The starting design was an 81-residue helical minibinder that lay against its target, a DUF6805 domain-containing protein from an unclassified Streptomyces, mainly through its first and third helices.

Target sequence: MHDRTVDPVAAGEQQPESDYRFTGRDTWSGLTDGLTWRAATGWWSYRLTDPDGTATGLQVTHLSDPTAGSTRVLVDGHVLGTLTPLSHPEGEEISQVLPLDANRRAGTAEIRFEAVGPATTIRLREVRLLR

Starting binder: QEFDLDEIDVSEFPNDQRQMARALLRRLARRLADKPGVSPEEARELIEEFKAALKEALRESKDGERSMARAYREYALLVSQ

The two are predicted to dock like this:
């Protein structure tokens, strides 16, 4: 139960996204069973902060959506990975951790999500920098 | 007669669906604008056809957002050919 969270942002909630400098194009938010989320046919981004440069992973939590396509995740403009929809019961929360470079600089990073191919992104619930 | 992505009209959609509808329409319009051999009139006609398909998807489904996303995938694949 040790909390590894360096910085978290909740997707699809206006105030948390604003606090994290949300910007995007061709993107929308939604609400499923009380759970907010964000998706796009374009892209969106947040700025998260790693004050001591200790983050080792990026945790991405999304809702299972059988209509979603691949989602590219970038950190400061560099591709970190691509999330592919998994075969899970619709509406199930899925968390995945993408490893970060070991020699990251301390400070603020841009975390960007973008659609790949002729489909929408995943439905993002939350993203966290983890130490 | 270039295709104007900023003028896509979504006023016919329910308020809570306009953000998504605009995003789907704008992206398909962008794909059409990047496709060689498509006239502006052909692009406008397909966009209107797609808009009608999105409205039908909302009427016919309990999960309107999923139905619209599915319709988008079909049209985007068609345009990719």

On the first helix, Gln19, Met20, Ala23 and Leu24 gathered around the target's Trp28. The binder's Arg26 paired with target Asp26, while Arg27 and Arg31 hydrogen-bonded to the target backbone at Thr41 and Gly117. The third helix covered target Trp37, Thr67, Pro118 and Ala119, and its Arg66 formed a salt bridge with target Glu90. All structures and binding changes described here came from computation, with nothing measured at the bench. Each mutant was built on and compared with the template, meaning the best design up to that point, and every substitution is in the binder.

The first mutant, Leu5Pro + Ala76Gly + Leu77Glu, ranked better than the starting design. Gly76 only grazed the target's Pro118, where alanine had rested, while Glu77 still lay against that ring, and Pro5 had no lasting target contact. The binder's Arg73 picked up a hydrogen bond to the backbone of target Ala68. Less bulk near Pro118 may have let the helix settle differently, but no single substitution can be credited. All three went into the template.

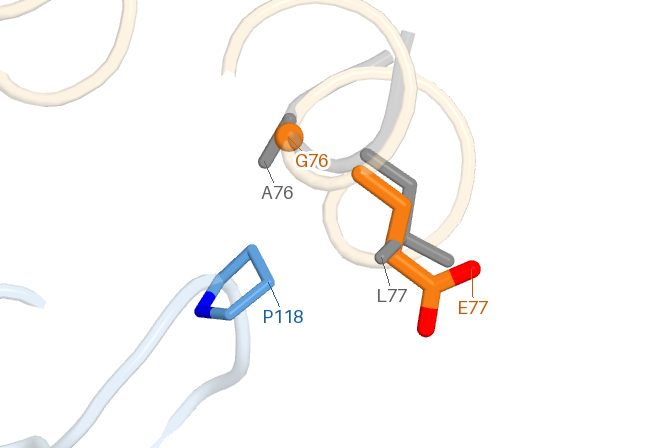
Leu77Glu and Ala76Gly beside target Pro118, with old side chains in gray, new ones in orange and target residues in blue. Dashes in these pictures mark polar contacts in a single prediction; some don't hold up in repeat predictions, and the text doesn't count them.

With Asp6Glu + Leu24Asp + Arg26Leu, predicted binding was far weaker, and no reliable bound arrangement emerged. In the template, Asp6 paired with target Arg25, Arg26 paired with target Asp26, and Leu24 touched target Trp28. Removing a salt-bridging arginine and putting a carboxylate beside an aromatic ring were both plausible costs.

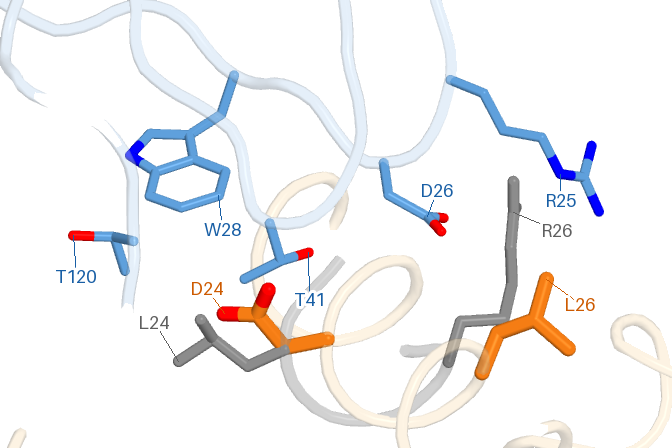
Leu24Asp and Arg26Leu, overlaid on the template pose, near target Arg25, Asp26 and Trp28.

Asp6Thr + Leu24Phe + Arg31His also ranked far worse. Phe24 reached target Thr41 and Thr120 as well as Trp28, but Thr6 lost the salt bridge to target Arg25, and His31 kept neither the bond to target Gly117 nor the contact with Pro118. The extra aromatic packing did not rescue the combination.

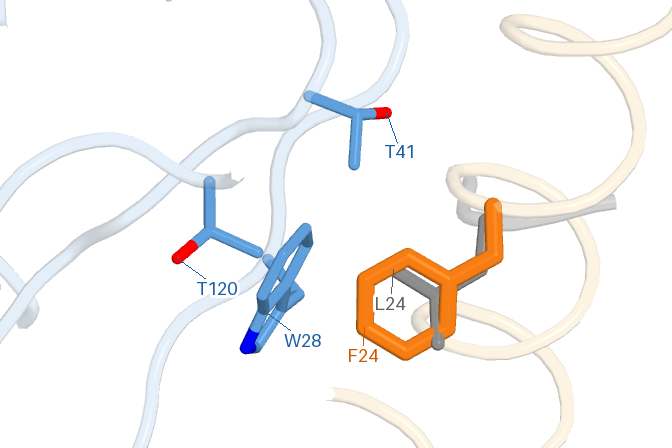
Leu24Phe among target Trp28, Thr41 and Thr120.

Met20Leu + Arg31Lys + Arg73Ile gave much weaker predicted binding, with no trustworthy model of the complex. Isoleucine cannot supply the side-chain hydrogen bond that Arg73 made to target Ala68. The other substitutions looked conservative, though leucine is branched where Met20 lay flexibly on target Trp28, and lysine has fewer ways to donate hydrogen bonds than arginine.

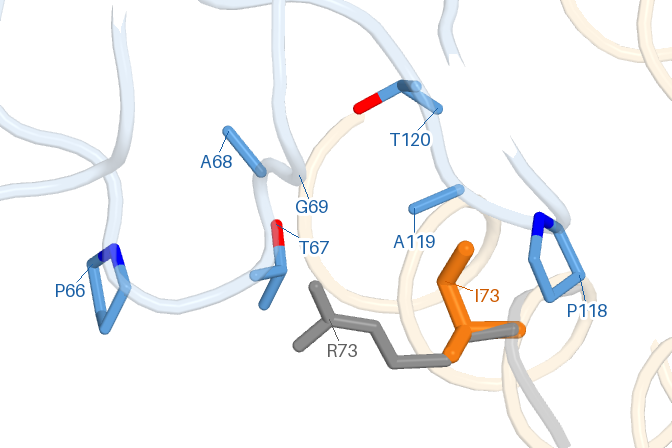
Arg73Ile, overlaid on the template pose, near target Thr67, Ala68 and Ala119.

The ranking fell sharply for Met20Trp + Ala23His + Arg26Tyr, which could not be placed on the target with confidence. Ala23 had sat close against target Asp26 and Trp28, with its backbone bonded to Thr41. Three new rings probably crowded this patch, and tyrosine gave up the charge that paired with Asp26.

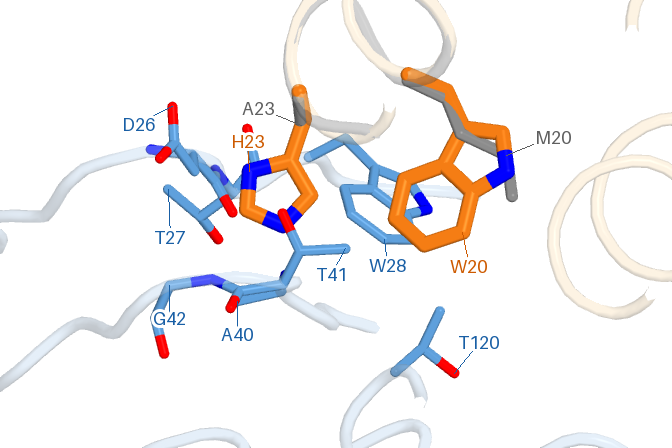
Ala23His and Met20Trp, overlaid on the template pose, around target Asp26, Trp28 and Thr41.

Met20Glu + Arg27Asn + Glu65Gln ranked far below the template. Glu20 still touched target Trp28, Gln65 still touched target Trp37, and Asn27 kept the backbone bond to target Thr41. However, the salt bridge that Arg27 had made with target Asp26 was gone, and a charged group had replaced a greasy one on the tryptophan. The chemistry of these contacts may have mattered more than their survival.

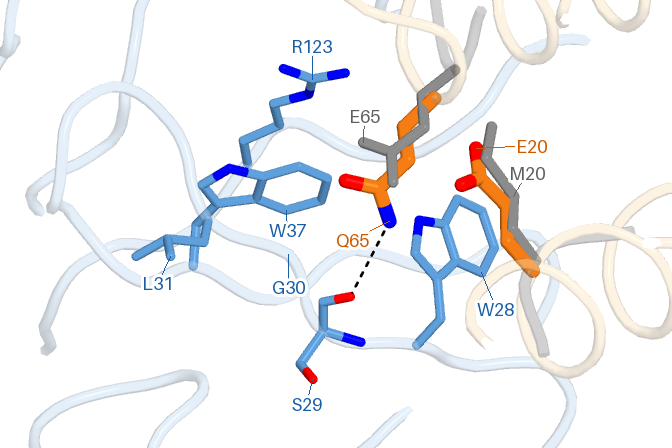
Glu65Gln and Met20Glu near target Trp37 and Trp28.

For Met20Ile + Arg31Ile + Tyr72Arg, predicted binding was far weaker and the pose was uncertain. Tyr72 had covered target Thr41, Pro118 and Ala119, a largely nonpolar patch with no acid to welcome an arginine. Isoleucine also changed the shape presented to target Trp28 at position 20 and removed Arg31's hydrogen-bonding group.

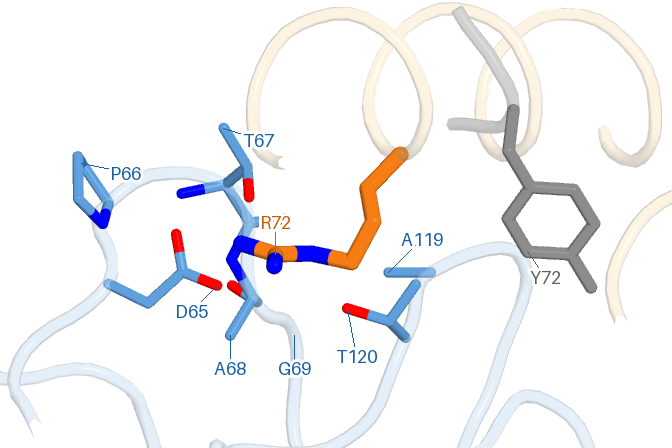
Tyr72Arg, overlaid on the template pose, near target Thr67, Ala119 and Thr120.

Arg31Ile + Ala33Lys + Tyr72Leu ranked better and became the new template. Ile31 kept the contact with target Pro118, and the binder's Arg27 took over hydrogen bonding to the Gly117 backbone. Leu72 let go of target Thr41 but stayed on Pro118 and Ala119, while Lys33 made no steady contact. The binder's Gln19 moved its backbone bond from target Ser29 to Thr27, and Leu24 and Glu77 loosened their contacts. Aliphatic side chains seemed to suit the proline patch, although their contributions were not separated. Since Ile31 appeared here too, the previous mutant's drop more likely came from Met20Ile or Tyr72Arg.

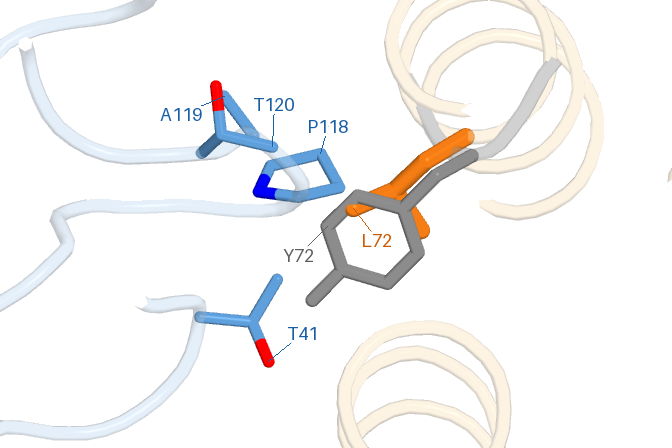
Tyr72Leu beside target Thr41, Pro118, Ala119 and Thr120.

Glu7Ala + Asp63Asn + Ser80Leu ranked far worse than this template. Asn63 removed a close approach of like charges with target Glu90, which should have helped, and positions 7 and 80 had no steady target contact before or after. The binder's Gln19 lost its bond to target Thr27 and Leu72 slipped off target Ala119, but the contacts do little to explain so large a drop.

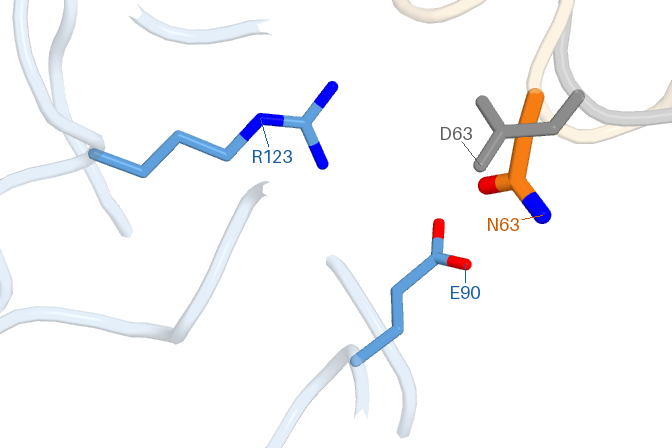
Asp63Asn near target Glu90 and Arg123.

Predicted binding weakened greatly with Arg26Tyr + Arg66Tyr + Arg73Ile, leaving no dependable pose. In the template, Arg66 formed salt bridges with target Asp65 and Glu90 and bonded to the Ser64 backbone. Arg26 paired with target Asp26, and Arg73 now bonded to the backbone of target Thr67. Losing all three arginines probably removed polar anchors from both helices.

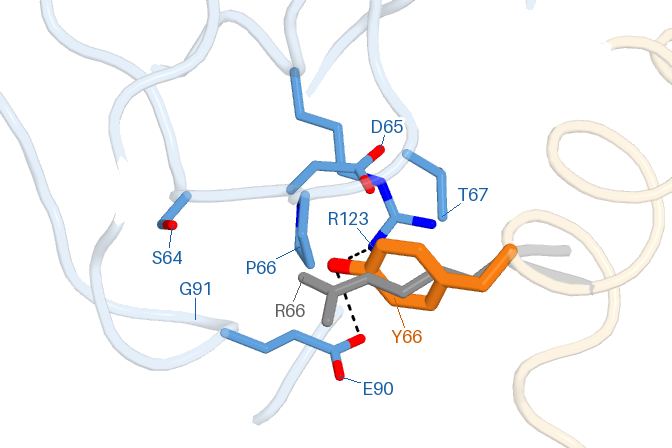
Arg66Tyr near target Ser64, Asp65, Thr67 and Glu90.

Leu24Ile + Arg70Leu + Ser80Leu left the ranking about level, so the template stayed. Ile24 only brushed the target, much as leucine had. Leu70 rested on target Thr67 as arginine did, suggesting that its charge was dispensable, and Leu80 reached target Pro118 with no overall gain. Ser80Leu alone was therefore an unlikely cause of the earlier drop.

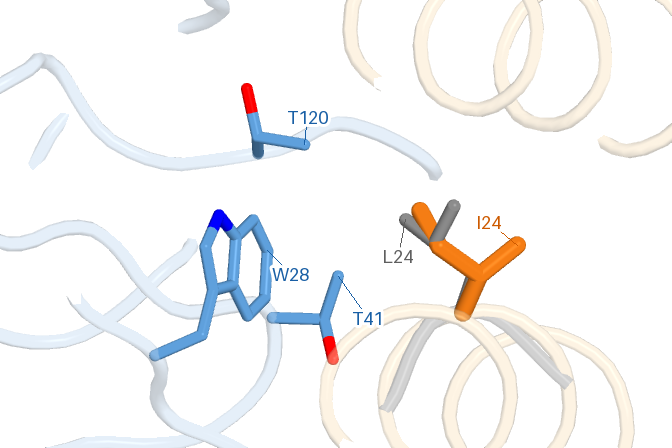
Leu24Ile near target Trp28, Thr41 and Thr120.

Gln1Asn + Leu24Ile + Ser61Ala ranked worse. Positions 1 and 61 made no lasting target contact in either form, and Ile24 just skimmed target Thr41. The contacts offered no clear explanation, and since Leu24Ile had been tolerated in other company, an effect on the binder's own loops was possible.

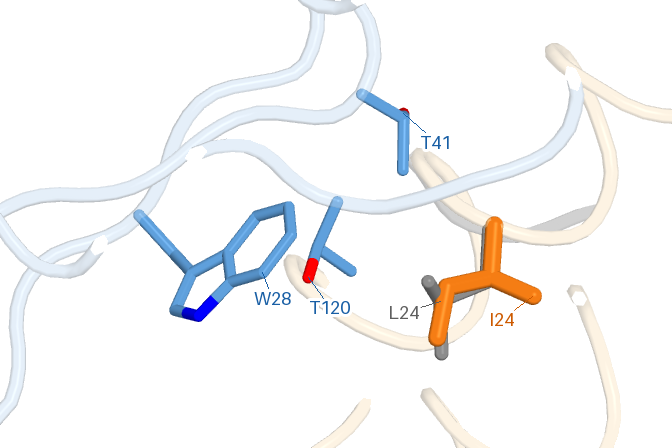
Leu24Ile with target Trp28, Thr41 and Thr120 around it.

Asp6Ala + Ala23Ile + Leu72Thr had far weaker predicted binding and no convincing docked structure. Ala6 could not pair with target Arg25, and threonine offered less nonpolar surface to target Pro118 and Ala119. Like histidine before it, isoleucine was probably too bulky for the space Ala23 filled against target Asp26 and Trp28.

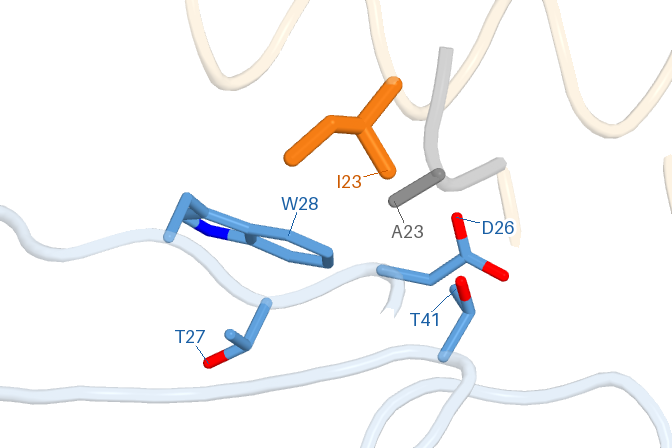
Ala23Ile against target Asp26, Thr27, Trp28 and Thr41.

A steep fall in rank followed Gln19Asn + Leu24Asn + Gly76Ile. Asn19, one carbon shorter than glutamine, lost the bond to target Thr27 and hardly reached Trp28, while Asn24 stayed marginal. Ile76 did contact target Pro118, but the binder's Leu72 came off Pro118 and Ala119, and Arg70 came off target Thr67. The added bulk may have propped the third helix away from the surface.

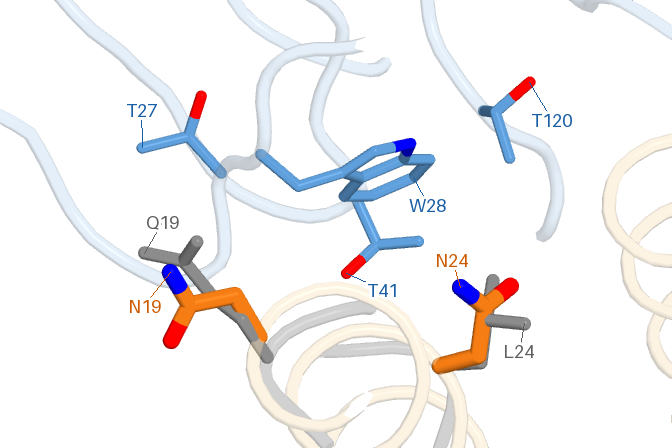
Gln19Asn and Leu24Asn near target Thr27, Trp28, Thr41 and Thr120.

Met20Ser + Arg26Lys + Ile31Val ranked much worse, and its placement was unreliable. Serine and valine offered less surface to target Trp28 and Pro118, respectively. Lysine kept the positive charge but may not have matched arginine's geometry against target Asp26.

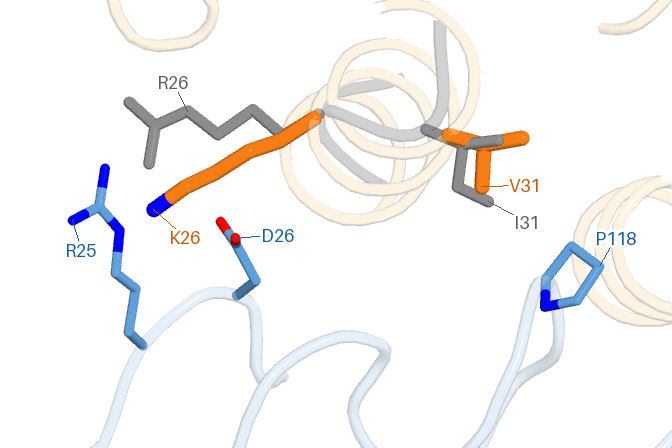
Arg26Lys and Ile31Val, overlaid on the template pose, near target Arg25, Asp26 and Pro118.

With Leu24Thr + Arg66Met + Leu72Tyr, predicted binding was again far weaker, without a credible pose. Methionine has much of arginine's length but cannot form its salt bridges to target Asp65 and Glu90. That was the likeliest cost, since Leu24 had been marginal and tyrosine had occupied position 72 in earlier templates.

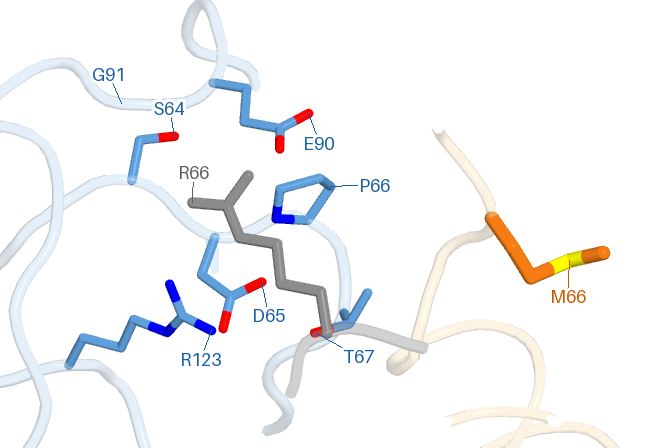
Arg66Met, overlaid on the template pose, near target Ser64, Asp65 and Glu90.

Arg27His + Arg30Lys + Arg73Leu ranked far worse. His27 bonded to the backbone of target Gly117 and Pro118 but no longer to Thr41, and Lys30 gained a salt bridge with target Asp26. Leu73 kept touching target Ala119 but lost the bond to Thr67, and the binder's Gln19 detached from target Thr27 and Trp28. The new polar contacts apparently did not make up for those losses.

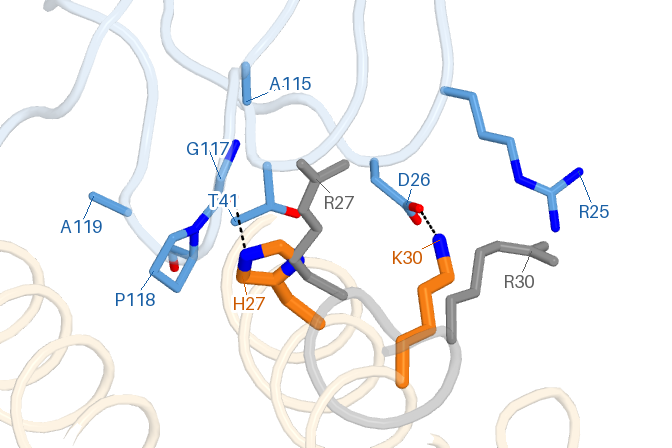
Arg27His and Arg30Lys near target Arg25, Asp26, Thr41, Gly117 and Pro118.

Glu7Ala + Leu72Phe + Leu78Glu gave weaker predicted binding. Phe72 added contact with target Thr41, but the binder's Arg73 stopped packing on target Ala119, so the ring may have displaced its neighbour. Positions 7 and 78 stayed off the target, although indirect effects were possible, and both mutants carrying Glu7Ala ranked below the template.

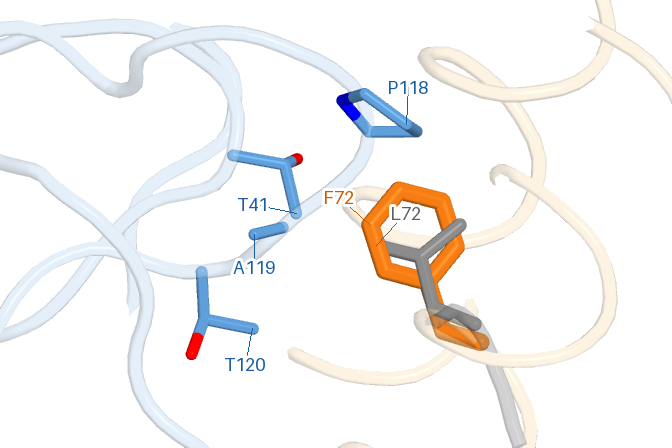
Leu72Phe beside target Thr41, Pro118, Ala119 and Thr120.

The best design overall carried Leu5Pro + Arg31Ile + Ala33Lys + Tyr72Leu + Ala76Gly + Leu77Glu. It ranked better than the start, and its interface was predicted with confidence.

Final binder: QEFDPDEIDVSEFPNDQRQMARALLRRLARILKDKPGVSPEEARELIEEFKAALKEALRESKDGERSMARALREYGELVSQ

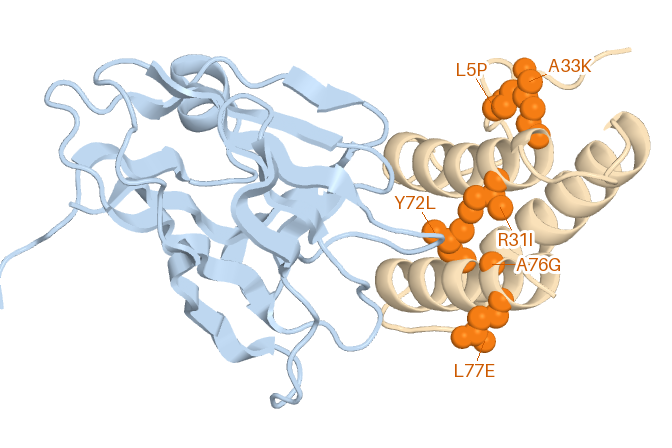
The whole final complex, with the target in pale blue, the binder in pale orange and side chains that differ from the start as orange spheres.

For this target, the predictions favored a binder that covered two nonpolar patches and anchored itself with polar contacts around them, with the caveat that substitutions always came in groups. At target Trp28, they favored a flexible, hydrophobic Met20, a small Ala23, and a Gln19 long enough to reach the neighbouring backbone. At target Pro118 and Ala119, they favored the medium aliphatic side chains of Ile31 and Leu72, with little bulk at position 76.

The preferred charge pairs were binder Asp6 with target Arg25, binder Arg26 with target Asp26, and binder Arg66 with target Asp65 and Glu90. Arginine was also favored at binder positions 27 and 73, where it donated hydrogen bonds to the target backbone, whereas position 70 appeared to tolerate leucine. The predictions argued against replacing those anchors, enlarging Ala23, shortening Gln19, or putting a charge on either nonpolar patch at positions 20 and 72. Larger side chains at 24, 72 and 76 added contacts in mutants that still ranked worse, so extra packing alone was a poor guide.